# Side-chain replacements in a minibinder against Thiothrix GFA

The target is the glutathione-dependent formaldehyde-activating protein GFA from Thiothrix: MKGSCFCGSIAFDIAGELPDVYQCHCSECRKTTGAAASAGLILAKENFRWLQGEELIRTFLKDSGFRVHFCGNCGSPVPNPINRFPRFMWVPAGLMDDELPVKVANHVFVASKAAWDDIGGTATQHQDVPDNLSVLVQKVLE

The starting design is an 88-residue minibinder: GSIEDLNDENLVTFEVKVLLLGGISDKQWQEIAARIVKEEILKETGKEVELKFLKMDSDYEKLTITLIYEGTIDGKTFYVRVIFNLNQ

Predicted structure:
């Protein structure tokens, strides 16, 4: 399945069984997209390949550690490896030229949602990230 | 043990299952972890914990992010470990 930036200069291919799309509503995702949310997929790196234009990719790193990769010609956000887990690729869902056979399953950081946006549909909404919490108290060994 | 009687001999571990997400900064992980700890301790004890961030590590094979804090309640300090488990 193929995707490309707005100008078409950067193109990529994704393969394998696709995970569900998530949407992140945090303020940094809203700033980097200029939209209500950032929509993406996380893939194993072996299921991703560049077709062309990788040399056009530019990077901005904010002091918070938030990083965006974008096309140096048209400005589209483009796929990037996940910093702490570089065996995985983040892929912007909106860059896909082929129709994705998956749906938005999760909204995250809904606590930071834009006031003008109403989230529709049946996808799960999380205030921050999805969680399942357990707590354990231990003594520190001597 | 119980979180009502914490002292410097204790380590409190919070383990959280989360989706692997792109675009989460180290600062965001620290803020999320601190909020979870503060909310859970307040819920269980009625007390506010003061947290001092110590370190953050990741394990590429296990898909975990681990944060360590020093926690303080009523002048008593203890260690806090938050493990985000992204292995889904």
């Amino acid at each position: 399945m193929k995707g490309s930036c707005f100008c078409g200069s950067i193109a990529f291919d994704i393969a394998g069984e696709l995970p569900d799309v998530y949407q992140c509503h945090c303020s940094e995702c809203r700033k980097t997209t200029g939209a209500a949310a950032s929509a993406g997929l996380i893939l194993a790196k072996e299921n991703f390949r560049w077709l062309q234009g990788e040399e056009l990719i530019r990077t901005f790193l904010k002091d918070s550690g938030f990083r965006v990769h974008f096309c140096g010609n048209c400005g589209s956000p483009v796929p990037n490896p996940i910093n702490r887990f570089p065996r995985f690729m983040w892929v912007p869902a909106g860059l896909m030229d082929d129709e994705l056979p998956v749906k938005v399953a999760n909204h995250v950081f809904v606590a930071s949602k834009a006031a003008w946006d109403d989230i529709g549909g049946t996808a799960t909404q999380h205030q921050d990230v999805p969680d399942n919490l357990s707590v354990l108290v231990q003594k520190v060994l001597e | 043990g119980s979180i009502e009687d914490l002292n410097d001999e204790n380590l409190v571990t919070f383990e959280v299952k989360v989706l692997l997400l792109g675009g989460i900064s180290d600062k965001q992980w620290q803020e999320i972890a601190a909020r979870i700890v503060k909310e859970e301790i307040l819920k269980e004890t009625g007390k506010e914990v003061e947290l001092k961030f110590l370190k953050m590590d990741s394990d590429y094979e296990k898909l975990t992010i681990t944060l360590i804090y020093e926690g303080t309640i009523d002048g008593k300090t203890f260690y806090v470990r938050v493990i985000f488990n992204l292995n889904q």

All structures and outcomes here are computed rather than measured, and real binding may differ.

The binder's first strand pairs, backbone to backbone, with the target strand running from N132 to V137. The following binder loop lays L20 against target I42, I82 and F88, and L21 against target Y22 and V108. From the binder's helix, D26 forms a salt bridge with target R84, and R35 with target D128. The binder's second and third strands meet the target loop carrying R84 and F85.

## Trial 1: L11D, D26N and I65R

Together, L11D, D26N and I65R seem to hurt predicted binding badly. Originally, binder L11 pairs its backbone with target Q138, D26 forms a salt bridge with target R84, and I65 rests on target R84 and F85. The variant cannot be placed reliably, so its contacts are unknown. Removing a negative charge and adding a positive one beside target R84 is a plausible cause. The starting design stays.

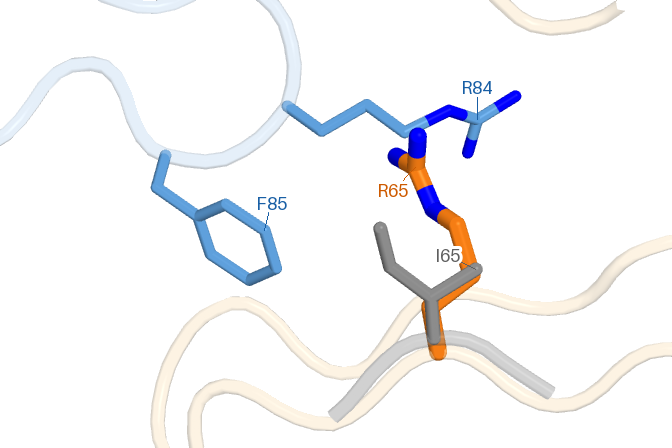
I65R near target R84 and F85, with the variant laid onto the earlier pose, the old side chain gray, the new one orange and target residues blue. Throughout, dashed lines are the polar contacts of just the one model drawn; only those that persist from model to model count as bonds in the text.

## Trial 2: Y60E

For the Y60E variant, predicted binding improves. In the loop between the binder's second and third strands, Y60 lies against target F85 and P86. Glutamate keeps those contacts and adds a hydrogen bond to the backbone of target R87. A carboxylate is a good acceptor for a backbone NH, which may explain the gain. Y60E is carried forward.

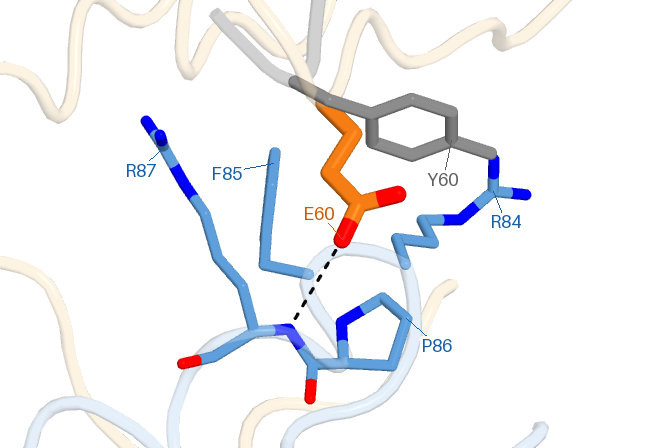
Y60E beside target R84, F85, P86 and R87.

## Trial 3: T13L, V18T and I65L

Relative to the best design so far, T13L, V18T and I65L make the modelled interaction much stronger. On the binder's first strand, T13 has a backbone hydrogen bond with target L136, whereas L13 bonds with target V137 and also packs against it. In the next loop, V18 touches target V129, whereas T18 hydrogen-bonds to the backbone of target P130. Binder position 65 stays against target F85.

Elsewhere, binder V12 gains contact with target L141, L20 reaches target F85, and R35 adds a salt bridge with target D131. Leucine plausibly suits the hydrophobic target strand, and threonine offers a hydroxyl in a valine-like shape, but no replacement is isolated. All three are kept.

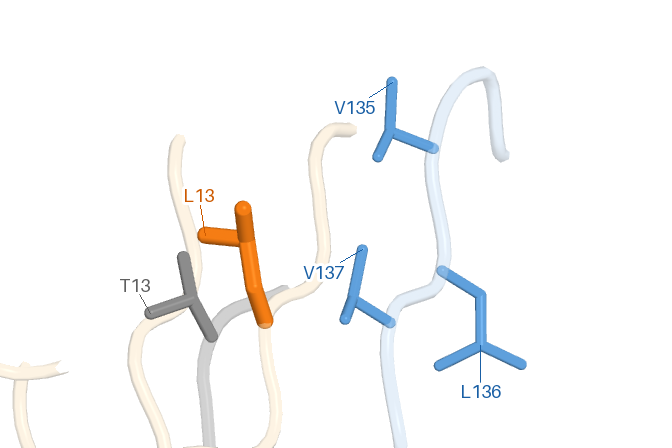
T13L alongside target V135, L136 and V137.

## Trial 4: I3V, E9D, I32V and E40Y

The variant with I3V, E9D, I32V and E40Y is predicted to bind more tightly than the best design so far. Binder position 3 has no lasting target contact either way. In the same loop, E9 only grazes target V140, while D9 forms a salt bridge with target K139.

On the helix, V32 keeps target F109 and D128 but lets go of V129. Where E40 touches target L133, Y40 also covers target V135 and Q138 and hydrogen-bonds to the latter. A ring tipped with a hydroxyl seems suited to this partly hydrophobic, partly polar patch, though the credit cannot be divided. All four replacements are carried forward.

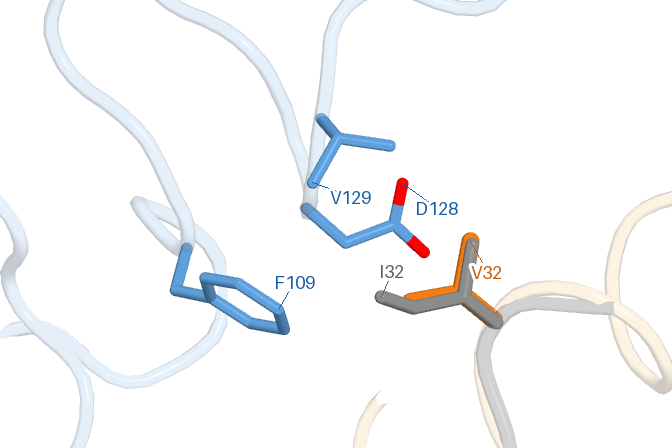
I32V near target F109, D128 and V129.

## Trial 5: L13I

The L13I mutant looks like a wash in the prediction. By now, binder L13 both packs against target L136 and V137 and pairs with their backbone, and isoleucine does the same. The branching of this hydrophobic side chain appears to matter little. L13 stays.

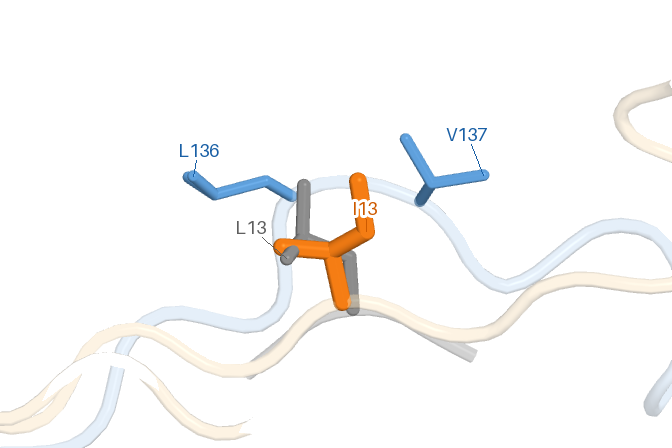
L13I beside target L136 and V137.

## Trial 6: R35A, E60D, L65I and L86H

Given R35A, E60D, L65I and L86H, the binder is expected to bind worse. Alanine removes the helix's salt bridges with target D128 and D131. The shorter D60 keeps target F85 and a bond from its own backbone to target R87, but loses its packing against target P86 and R87 and the bond to the R87 backbone. Binder positions 65 and 86 still touch target F85, and I65 adds target R84. The losses at 35 and 60 are the likeliest causes, and the set is dropped.

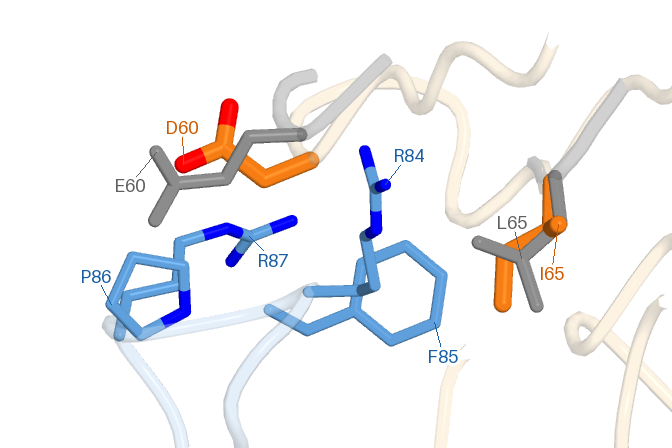
E60D and L65I around target R84, F85, P86 and R87.

## Trial 7: L21F, V32I and I36R

The combination of L21F, V32I and I36R seems to weaken predicted binding severely. In the binder loop, F21 keeps target Y22 and V108 and extends to V129 and P130. On the helix, I32 regains target V129, while R36 trades packing against target D131 and L133 for salt bridges with target D128 and D131.

Meanwhile, binder L19, L20 and W29 lose target N106, I82 and V129, respectively. The larger side chains may displace their neighbours, so new contacts need not mean a better fit. None is kept.

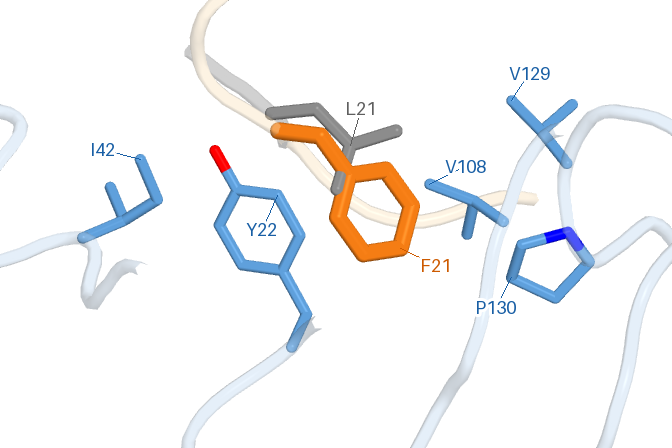
L21F among target Y22, I42, V108, V129 and P130.

## Trial 8: I24P, R35S, E60R and L63F

With I24P, R35S, E60R and L63F, computed binding deteriorates sharply. Binder P24 still meets target F109, and F63 still meets target F85 and F88. S35, however, loses the salt bridges and only brushes target D128. R60 keeps target P86 and bonds to the backbone of target R84, but gives up F85 and R87. A positive side chain probably suits this arginine-bearing target loop poorly, though its share of the damage is unknown. The set is discarded.

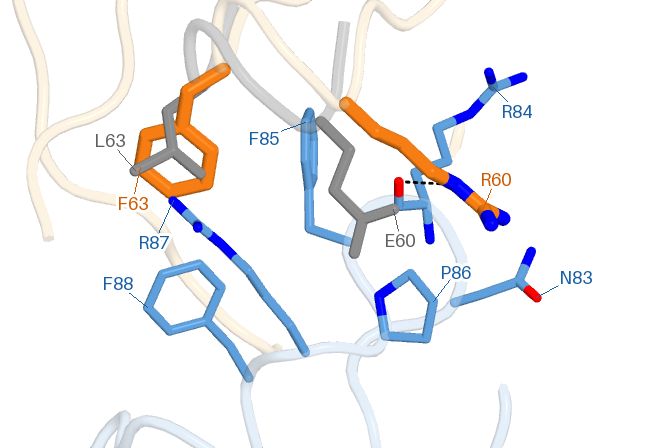
E60R and L63F along the target segment from N83 to F88.

## Trial 9: D8I, E60V and F78W

Compared with the best design so far, D8I, E60V and F78W make the predicted interaction much weaker. Binder loop position 8 loses target V137, and position 78, on the fourth strand, loses target V140. V60, whose side chain cannot hydrogen-bond, retains only target F85. Binder L13 also loses its backbone bond with target L136. Both the strand pairing and the hold on the target loop appear to loosen, and nothing is carried forward.

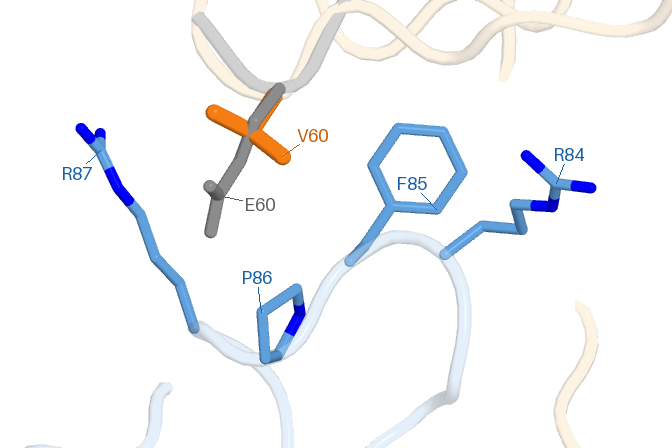
E60V beside target R84, F85, P86 and R87.

## Trial 10: D8F, V12T, F14N and K76Q

The variant with D8F, V12T, F14N and K76Q is predicted to bind far less tightly. On the binder's first strand, V12 packs against target Q138 and L141, and F14 against target L133 and V135. Their polar replacements hardly reach the target. F8 keeps target V137, and Q76 loses only a marginal contact with target V140.

The binder shifts, and L13 loses its backbone pairing. This suggests that hydrophobic side chains help hold the paired strands in register. The set is dropped.

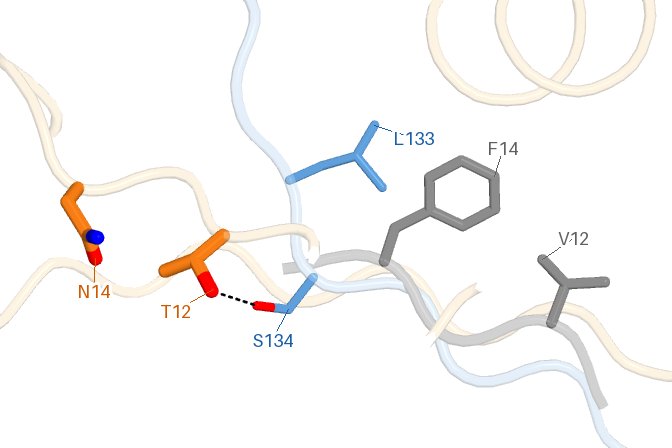
V12T and F14N near target L133 and S134, with the old binder laid onto the new pose.

## Trial 11: T77E

The T77E mutant looks no better or worse in predicted binding. Neither side chain at this fourth-strand position has a lasting target contact, which probably explains the indifference. Binder K76 gains a hydrogen bond to the backbone of target V140, while L20 loses target I82. T77 stays.

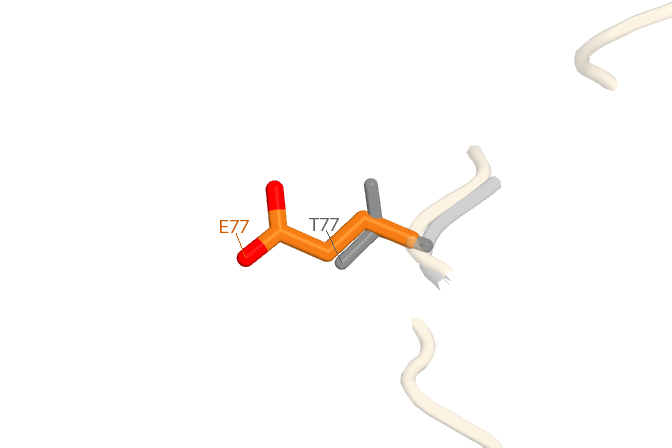
T77E, with no target residue close enough to be drawn.

## Trial 12: W29S

If the binder is given W29S, it is expected to bind worse. W29 reaches from the helix to target V129, whereas the small, polar serine makes no sustained contact. Binder L65 also loses target F85, although S25 gains target S64. Since this replacement comes alone, it is good evidence that the large ring contributes, perhaps by supporting nearby packing too. W29 is retained.

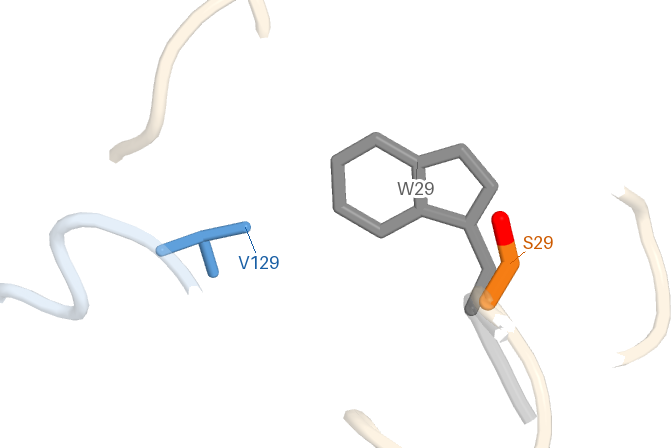
W29S near target V129.

## Trial 13: G23N, D26Q, R35Y and T64E

Together, G23N, D26Q, R35Y and T64E seem to hurt modelled binding. In the binder loop, G23 skims target C29 and F66, while N23 packs against target F66 and W90. On the helix, Q26 reduces the salt bridge with target R84 to a hydrogen bond, and Y35 loses the bridges with target D128 and D131. Third-strand position 64 only grazes target F85 either way. The lost charge pairing may outweigh the added packing, and none of these is kept.

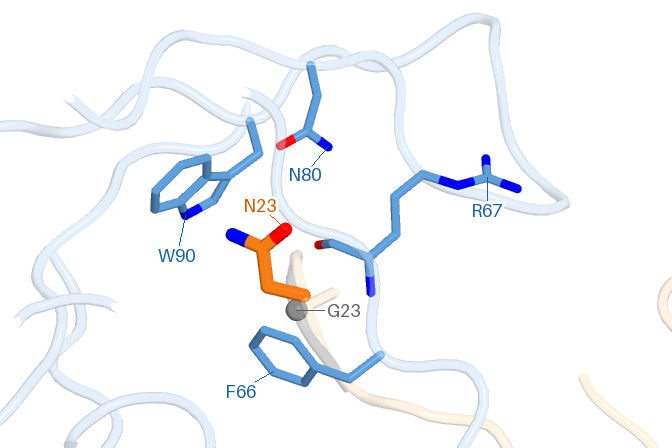
G23N among target F66, R67, N80 and W90.

## Trial 14: L13M, D26Q, S58N and T64W

With L13M, D26Q, S58N and T64W, predicted binding is essentially unchanged. Binder M13 preserves the packing and backbone bonds with target L136 and V137. Q26 again trades its salt bridge with target R84 for a hydrogen bond, while N58, on the second strand, keeps serine's contacts and adds a bond to that arginine's backbone. W64 scarcely meets target F85.

D26Q is therefore tolerable in this company, hinting that the previous trial's loss arises elsewhere, although N58 could be compensating. The best design so far stands.

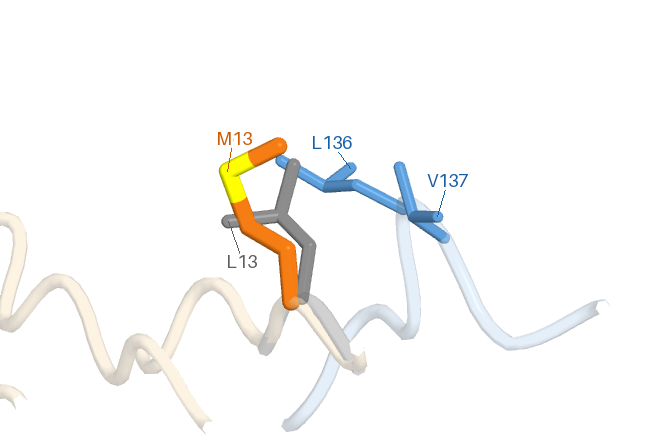
L13M beside target L136 and V137.

## Trial 15: S58D

Relative to the best design so far, S58D makes the computed interaction neither stronger nor weaker. Both side chains lie against target R84 and F85, and aspartate turns the hydrogen bond with R84 into a salt bridge. Binder D26 already pairs with that arginine, so another acid may add little. S58 stays.

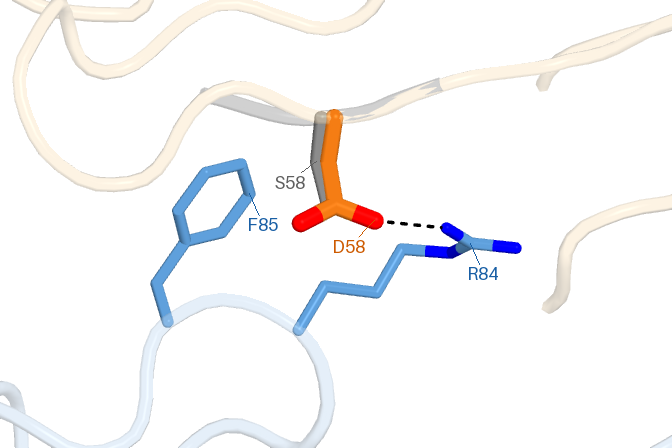
S58D beside target R84 and F85.

## Trial 16: L13A, V16K, K17F and R35F

The variant with L13A, V16K, K17F and R35F is expected to bind much less tightly. Binder A13 retains only a glancing contact with target L136, and F17 rests on target N132 without K17's backbone bond. K16 adds a salt bridge to valine's contact with target D131, but F35 loses those with target D128 and D131. Weakened strand pairing and the helix's lost charge plausibly overwhelm that gain. The set is discarded.

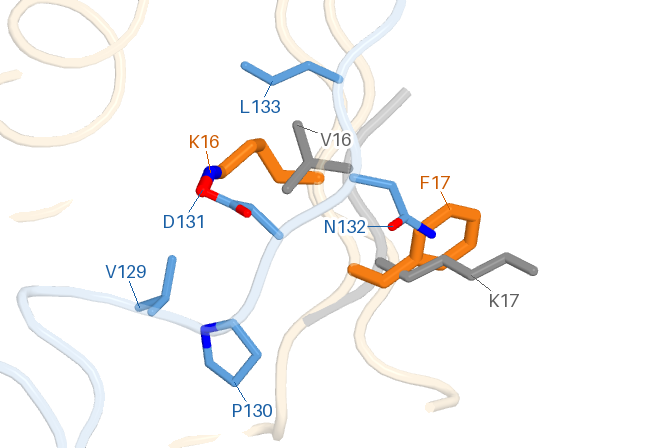
V16K and K17F along target V129, P130, D131, N132 and L133.

## Trial 17: D8G, L11A, Y40R and L63R

In the prediction, the mutant with D8G, L11A, Y40R and L63R looks like a step backward. Binder G8 loses target V137, although A11 gains a backbone bond with target Q138 where L11 made only light contact. R40 keeps target L133 and V135 but loses tyrosine's packing and hydrogen bond with target Q138. R63, like leucine, lies against target F85 and F88. Placing charges on these hydrophobic surfaces is probably costly, though neither arginine is tested alone. None is kept.

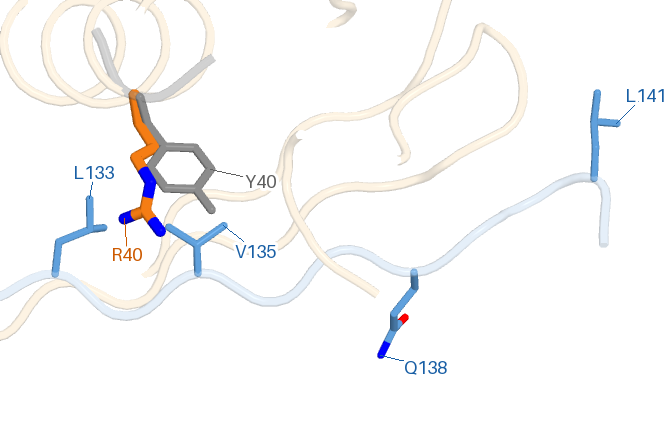
Y40R near target L133, V135, Q138 and L141.

## The final design

The best design overall comes from trial 4: GSVEDLNDDNLVLFEVKTLLLGGISDKQWQEVAARIVKEYILKETGKEVELKFLKMDSDEEKLTLTLIYEGTIDGKTFYVRVIFNLNQ

It carries I3V, E9D, T13L, V18T, I32V, E40Y, Y60E and I65L. Its interface is modelled with confidence, and it is predicted to bind far better than the starting design.

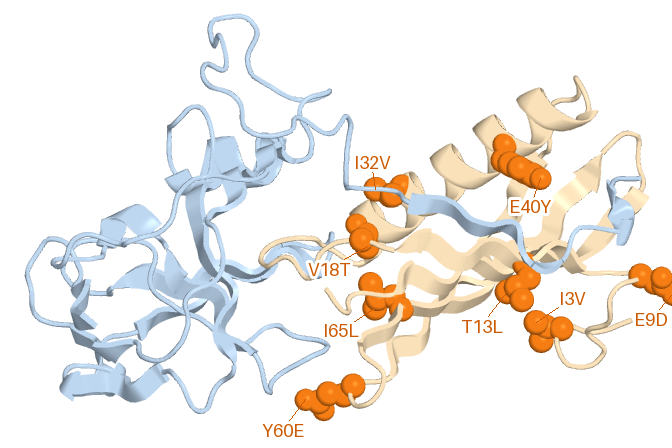
The whole final complex, with the target pale blue, the binder pale orange and side chains that differ from the start as orange spheres.

## What this target wants from a binder

The predictions favor a binder strand paired with target N132 to V137 and supported by hydrophobic side chains at binder positions 12, 13 and 14. Leucine, isoleucine and apparently methionine all serve at 13, whereas sets with alanine there, or polar residues at 12 and 14, fare much worse. Binder T18 and Y40 add hydrogen bonds at either end of this stretch, and D9 pairs with target K139, though each arrives with other replacements.

At target R84 to F88, the predictions favor glutamate at binder position 60, the only gain isolated to one replacement, with leucines at 63 and 65 against the target's aromatic rings. Sets that put aspartate, valine or arginine at 60 all lose ground.

On the binder's helix, they favor a bulky W29 against target V129 and a positive R35 facing target D128 and D131. Every set that removes R35 does worse, although it is never changed alone. They also argue against arginine at binder positions 36, 40, 63 and 65, which face hydrophobic target residues, again on evidence from combined replacements.